The binder covered a patch of YtxJ, a bacillithiol system redox-active protein from Bacillales, made up of a beta strand, the loop leading into it, and neighboring helices and loops. The binder was a nanobody, numbered here sequentially rather than by an antibody scheme.

Target sequence: MKGYEEVTSVNQWKDILEESKKQQVLLLKHSTTCPVSAHAYREFTSFDSPIKTYLVKVIESRAVSNEIGNDLAIRHESPQVFLITNGNAIWSASHWKITKKEMEKAVESI

Starting nanobody: QVQLVESGGALVQPGGSLRLSCAASGFSIINSIMRWYRQAPGKEREWVATISATGGFTAYEDSVKGRFTISRDDARNTVYLQMNSLKPEDTAVYYCAKMSLSSGGFLEVDSWGQGTQVTVSS

Structure prediction before any mutation:
């Protein structure tokens, strides 16, 4: 069983933003064809997240990926992970910085 | 150099309204997440409202939802806080803040304004 829910529509993303007003959420931007993103994905799925966790495939769901960057005001990178609270990314990491340890640290520092 | 100047704070009666302004210089607010914070006497500074860089998303602390509205005027490089149905517990110094991601990846206040006093008293 995956520890995340895949986001495939802009409406799902907008619902996640609203959910973030009530609880923290974690979201990974993932590229299915990129070795760096494959590493980040392994780190992401190995993290036993205590919070709601989501993934967007940046190529297959380009409209969603673009909307996330617009709504969070953060330049697109892939792979890229966000910790989101009250409609804002309060922590983000990209590329090789996406590790289980860094995600644990970010979630615990809230 | 980045500067934020708040204005519009005043003494008002409960139930009254105020509009606070935060004039920004040294950067364009278009690409920045902007927030309002407040600090009541003897308390820590606390988050009140956020507006996204594009203005498409806003968020509010629970006690002000439905009463306060954050907005932006990109042409004037100014952020506003419209405060309605004011209560004595809204008494505080209100601060505008520019947000940015730190090198460690965390969203942090990059710059504070000097604050504007709001007092709600009968």
């Amino acid at each position: 069983m995956k520890g995340y829910e895949e986001v495939t529509s802009v409406n799902q993303w907008k619902d996640i933003l609203e959910e973030s007003k009530k609880q923290q959420v974690l979201l990974l931007k993932h590229s299915t064809t990129c070795p760096v993103s494959a590493h980040a994905y392994r780190e992401f799925t190995s993290f036993d997240s205590p919070i709601k966790t989501y993934l967007v495939k940046v190529i297959e769901s380009r409209a969603v990926s673009n909307e996330i960057g617009n709504d969070l005001a953060i330049r697109h990178e892939s792979p890229q992970v966000f910790l989101i609270t009250n409609g804002n990314a309060i922590w983000s990491a990209s590329h090789w910085k996406i590790t289980k340890k860094e995600m644990e640290k970010a979630v615990e520092s809230i | 150099q980045v500067q934020l100047v708040e204005s519009g704070g005043a003494l008002v009666q409960p139930g009254g309204s105020l509009r606070l302004s935060c004039a920004a210089s040294g950067f364009s607010i278009i690409n920045s997440i902007m927030r309002w914070y407040r600090q009541a006497p003897g308390k820590e500074r606390e988050w009140v409202a956020t507006i996204s860089a594009t203005g498409g998303f806003t968020a509010y602390e629970d006690s002000v939802k439905g009463r306060f509205t954050i907005s932006r005027d990109d042409a004037r490089n100014t952020v506003y806080l419209q405060m309605n149905s004011l209560k004595p517990e809204d008494t505080a110094v209100y601060y505008c803040a520019k947000m940015s991601l730190s090198s460690g990846g965390f969203l942090e206040v990059d710059s504070w304004g000097q604050g504007t006093q709001v007092t709600v008293s009968s």

At the start, CDR3 ran along the target's strand, pairing backbones with Ile90 and Ser92, while CDR2 and framework Trp47 gathered around the target's Asn86 to Asn88. Every structure and binding outcome here came from computation, not from experiment.

## Round 1: F57T/F106M/L107V

F57T/F106M/L107V likely made the nanobody a far looser binder than the starting design. Its Phe57 had rested against the target's Leu17, Lys21, Asn86 and Gly87, its Phe106 against Trp91, Ala106 and Ser109, and its Leu107 against Ala89 and Ile90. The variant had no reliable pose, and the loss could not be assigned to one substitution.

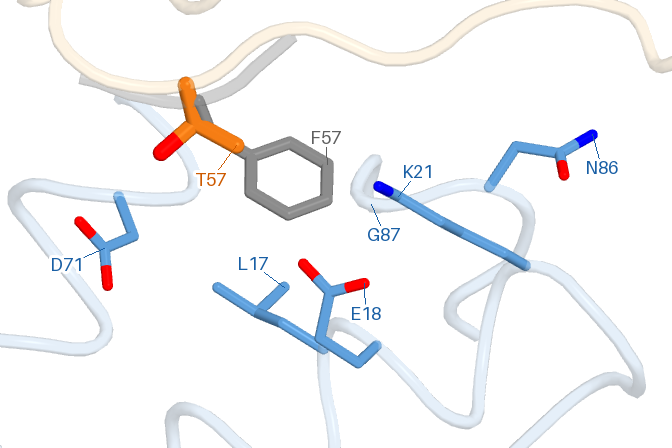
F57T overlaid on the earlier pose near target Leu17, Lys21 and Asn86, with the old side chain gray, the new one orange and target residues blue. The close-ups each come from a single predicted structure, whose polar contacts are dashed; the text goes by what most predictions agree on, which may be fewer bonds.

## Round 2: I33V/R35G/L107S

For binding, I33V/R35G/L107S presumably made the nanobody far inferior to the best design so far. In CDR1, Ile33 and Arg35 had only grazed the target around Asn88, whereas Leu107 had packed on its strand. Losing that hydrophobic contact may have hurt, but no trustworthy pose emerged to show it.

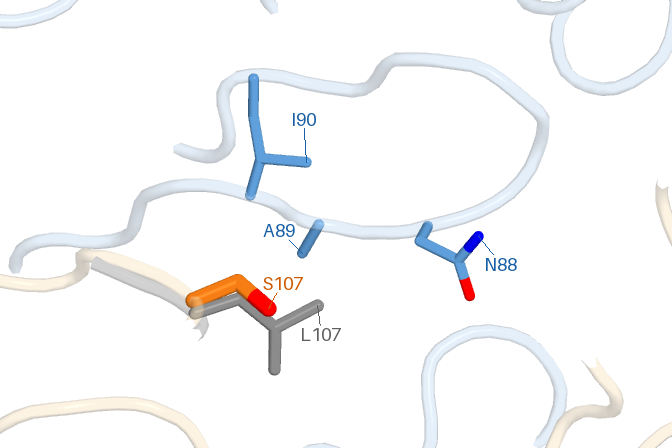
L107S overlaid on the earlier pose beside target Asn88, Ala89 and Ile90.

## Round 3: F106M

F106M alone was expected to weaken the complex greatly. The methionine could not be placed with confidence. It is hydrophobic but flexible, so I would infer that the surface by the target's Trp91 preferred a flat, rigid ring.

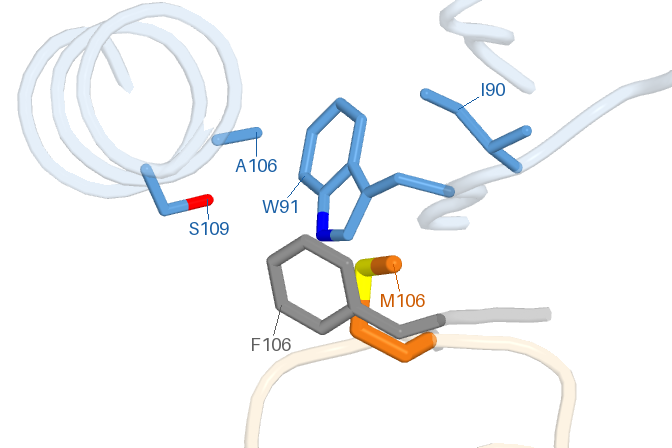
F106M beside target Trp91, Ala106 and Ser109.

## Round 4: F57S

With F57S applied, predicted binding went down. This CDR2 phenylalanine had bridged the target's Leu17 and Lys21 helix and its Asn86 loop. The new pose was uncertain, but a small, polar serine probably could not span that gap.

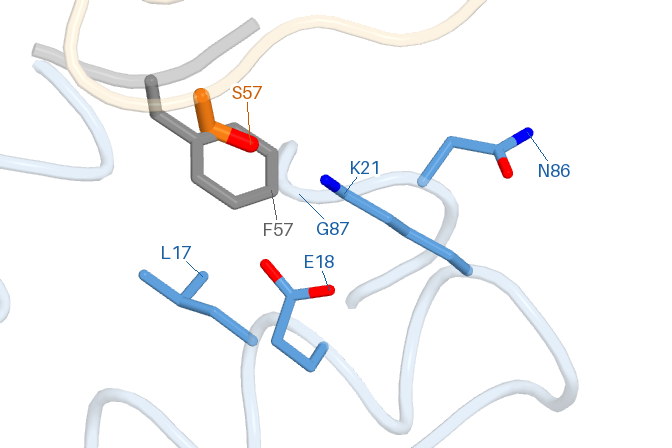
F57S near target Leu17, Lys21, Asn86 and Gly87.

## Round 5: R35S/G104M/G105V

Through R35S/G104M/G105V, computed affinity fell sharply. The backbones of the binder's Gly104 and Gly105 had hydrogen-bonded to the target's Trp91 and Ser92, respectively. Adding side chains may have distorted CDR3, although the pose was unresolved and the loss of Arg35 could also have mattered.

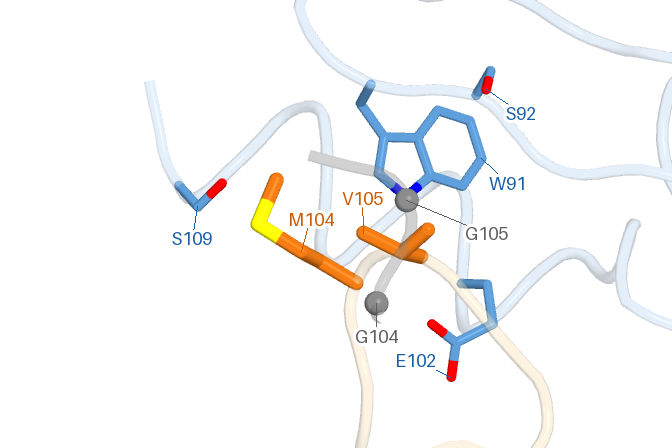
G104M and G105V near target Trp91 and Ser92.

## Round 6: F57L

F57L likely gave a looser binder than the best design so far, and no dependable pose. Leucine kept hydrophobic character at the position facing the target's Leu17 and Lys21, yet lost ground as serine had. That suggested the ring's size or shape mattered.

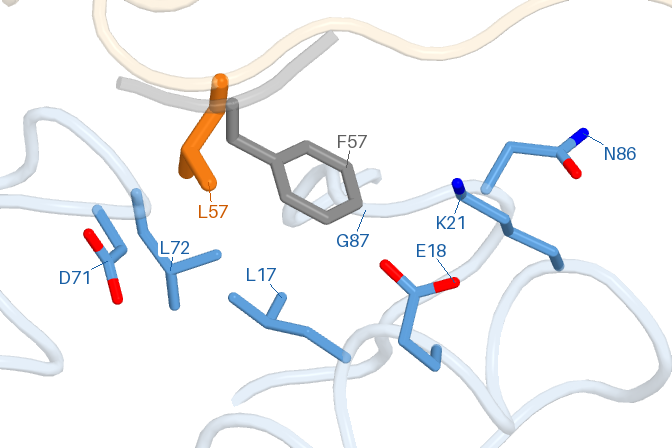
F57L overlaid on the earlier pose near target Leu17, Lys21 and Asn86.

## Round 7: F106R

F106R presumably left the nanobody far inferior at binding. Arginine can stack on tryptophan, but no convincing arrangement with the target's Trp91 appeared. A flexible, charged side chain was probably a poor replacement for the ring that had packed there.

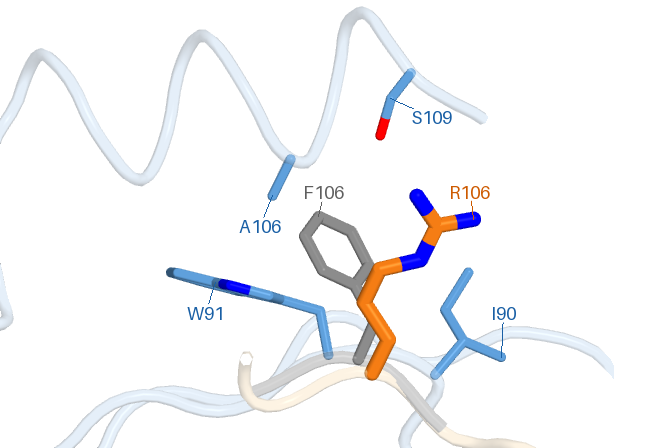
F106R beside target Trp91, Ala106 and Ser109.

## Round 8: T54S/S103E/F106T

T54S/S103E/F106T was expected to weaken the complex severely. The binder's Thr54 and Ser103 had merely brushed the target's Asn70 and Lys97, respectively. New contacts could not be established, but the single substitutions at Phe106 made its removal the leading suspect.

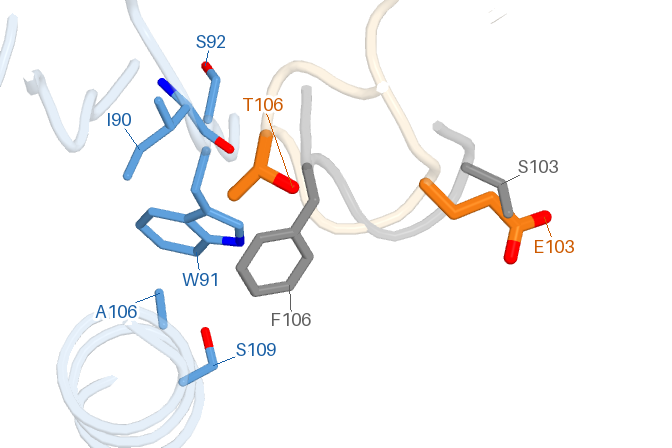
F106T and S103E overlaid on the earlier pose, with target Trp91, Ser92 and Ala106.

## Round 9: S52T/G105M/L107T

When S52T/G105M/L107T was applied, predicted binding dropped steeply. The binder's Ser52 had made only glancing contact with the target's Asp71, while Gly105 and Leu107 had paired with the target's strand. Side chains can disturb backbone pairing through crowding or altered loop shape, which may have happened in this poorly defined complex.

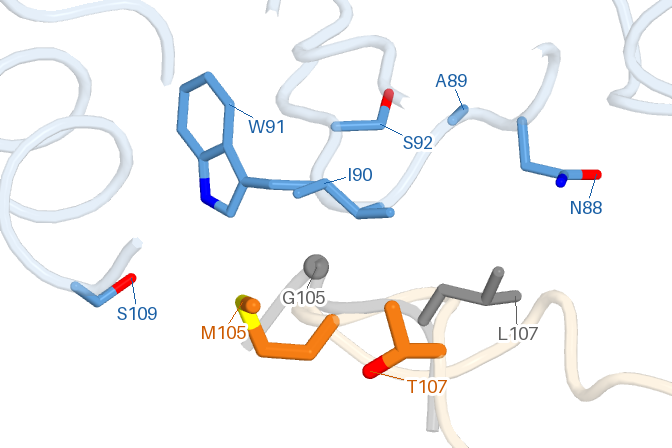
L107T and G105M along target Ala89, Ile90, Trp91 and Ser92.

## Round 10: I33F/G105W/F106I

I33F/G105W/F106I brought a large fall in modelled affinity, with no settled pose. It enlarged a peripheral CDR1 residue, put tryptophan where glycine had paired with the target's Ser92, and removed the ring beside the target's Trp91. Aromatic bulk at other positions apparently did not compensate.

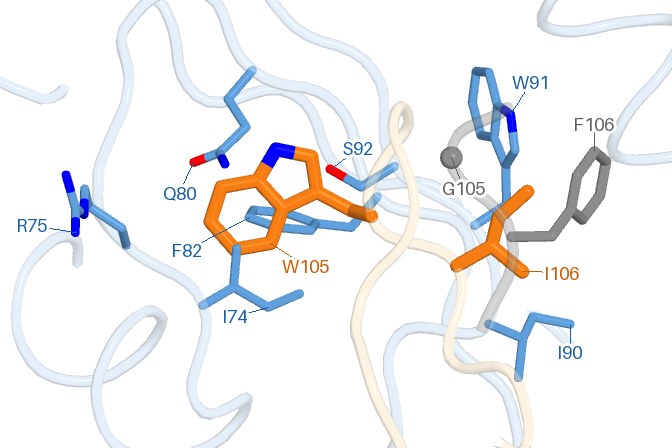
G105W and F106I overlaid on the earlier pose near target Phe82, Ile90, Trp91 and Ser92.

## Round 11: G104A

G104A likely made the binder looser than the best design so far. It added just a methyl group to the residue whose backbone had bonded to the target's Trp91. Glycine allows backbone angles that alanine disfavors, a plausible explanation that the uncertain pose could not confirm.

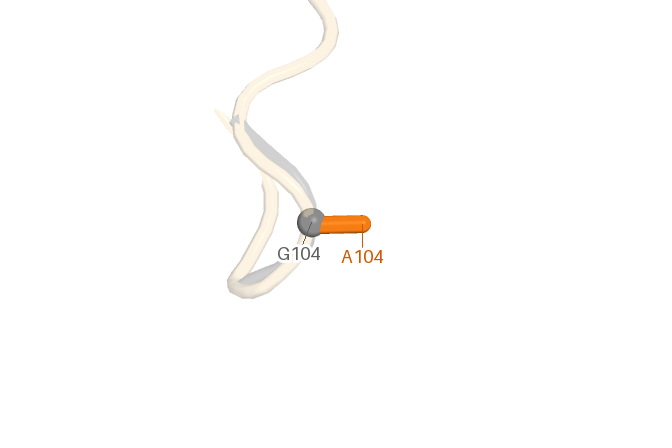
G104A, with no target residue close enough to be drawn.

## Round 12: I33V/G104S/F106G

I33V/G104S/F106G presumably produced a far inferior binder. Besides trimming Ile33, it changed both CDR3 residues that had engaged the target's Trp91. No credible pose remained, and since each of those two positions had been sensitive alone, either could have contributed.

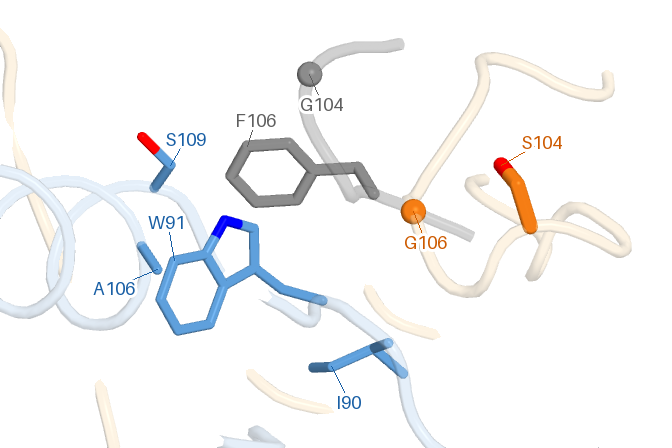
F106G and G104S near target Trp91, Ala106 and Ser109.

## Round 13: L107Y

L107Y was expected to weaken the complex. Leucine had packed against the target's Ala89 and Ile90 while bonding to the Ile90 backbone. Tyrosine's placement was unclear, but its longer, rigid side chain may have fitted poorly against the strand.

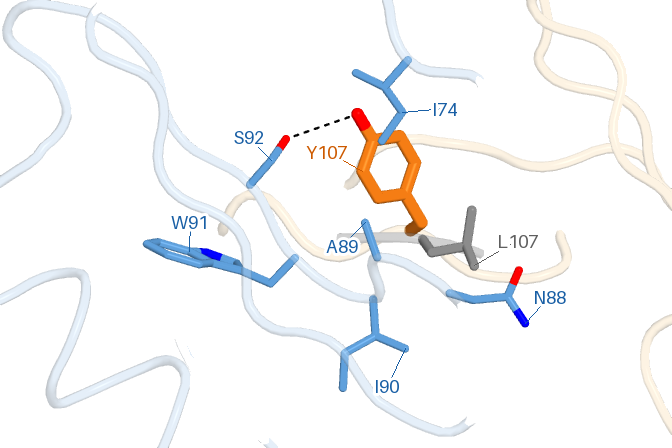
L107Y near target Ile74, Ala89 and Ile90.

## Round 14: R35G/F57H/L101G

With R35G/F57H/L101G, computed binding went far down, and the pose became unreliable. The binder lost the side chains of Arg35 and Leu101, the latter having leaned on the target's Ile74, and Phe57 became a smaller, more polar ring. Reduced packing and extra flexibility were both possible causes.

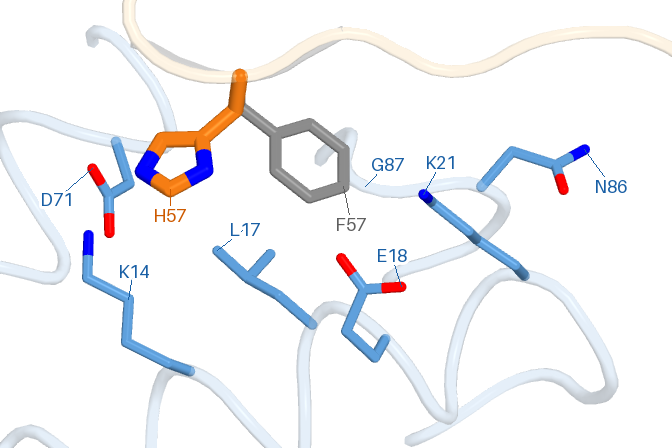
F57H overlaid on the earlier pose near target Leu17, Lys21 and Asn86.

## Round 15: M99L/S103E/F106L

Through M99L/S103E/F106L, predicted affinity fell heavily. The binder's Met99 had no consistent target contact, and Ser103 had scarcely reached the target's Lys97. Without a firm pose, my best guess was that leucine, like methionine, could not replace the Phe106 ring.

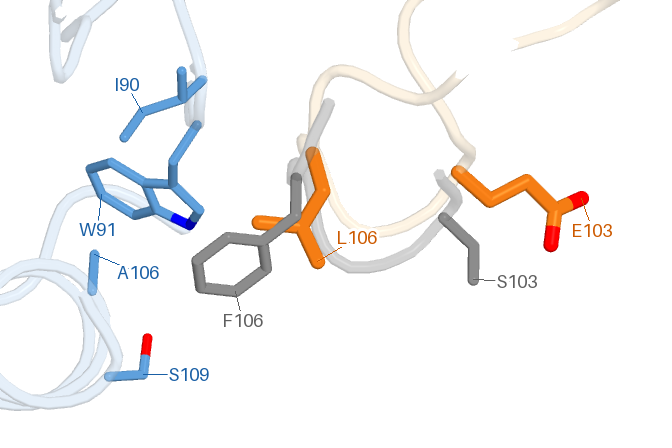
F106L and S103E, with target Trp91, Ala106 and Ser109.

## Round 16: A59S

A59S likely made a tighter binder than the starting design, which had remained the best design so far. In CDR2, serine packed on the target's Asn86 just as alanine had, and the binder's Thr54 gained packing on the target's Asp71. A hydroxyl may suit the polar asparagine, but no new hydrogen bond appeared there, so the contacts explained the gain only partly. A59S was carried forward.

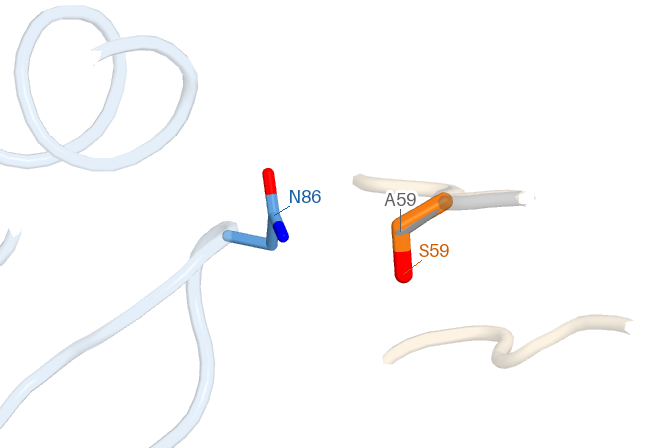
A59S beside target Asn86, with the old binder laid onto the new pose.

## Round 17: T50E/T54K/S59H

For binding, T50E/T54K/S59H presumably made the nanobody far superior to the A59S design. In CDR2, Glu50 hydrogen-bonded to the target's Asn88, which Thr50 had only skimmed in that design. His59 kept the packing on the target's Asn86 and added a hydrogen bond to it. Lys54 lay against the target's Ala73, whereas Thr54 had met Asp71. The Gly104 backbone bond to the target's Trp91, seen in the starting design, also returned.

Asparagine can both donate and accept hydrogen bonds, and the longer polar side chains plausibly reached these residues better. All three substitutions were kept, though none could be credited individually.

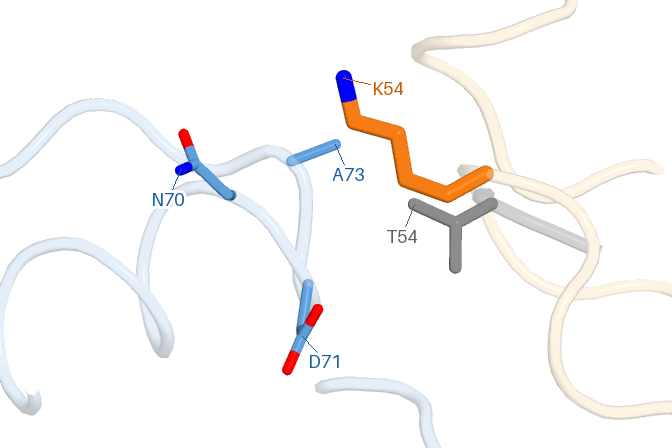
T54K near target Asn70, Asp71 and Ala73.

## What the predictions favored

The best design overall carried T50E/T54K/A59H relative to the start. It was predicted to bind far better, with a confidently modelled interface.

Final nanobody: QVQLVESGGALVQPGGSLRLSCAASGFSIINSIMRWYRQAPGKEREWVAEISAKGGFTHYEDSVKGRFTISRDDARNTVYLQMNSLKPEDTAVYYCAKMSLSSGGFLEVDSWGQGTQVTVSS

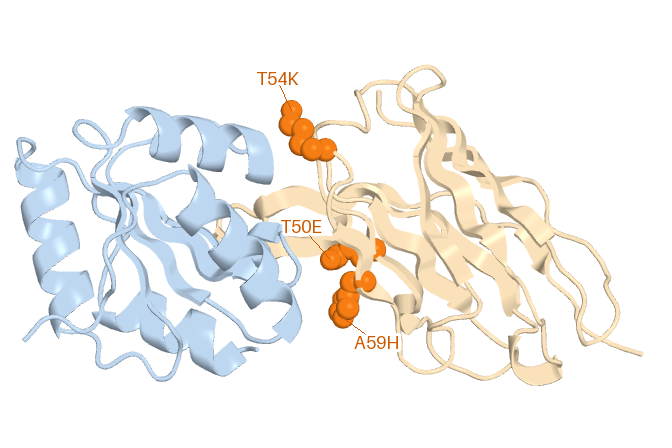
The whole final complex, with the target pale blue, the binder pale orange and side chains that differ from the start as orange spheres.

The predictions favored two phenylalanines on the binder: Phe57 between the target's Leu17 to Lys21 helix and its Asn86 loop, and Phe106 against the target's Trp91, Ala106 and Ser109. They also favored a CDR3 whose backbone bonded along the target's strand, with Gly104, Leu107 and probably Gly105, which was never changed alone. Replacing either ring, even with another hydrophobic side chain, or adding bulk along that strand was disfavored.

The room for predicted improvement lay in CDR2. The preferred combination offered polar hydrogen-bonding partners to the target's asparagines, Glu50 for Asn88 and His59 for Asn86, with the long side chain of Lys54 resting on the target's Ala73.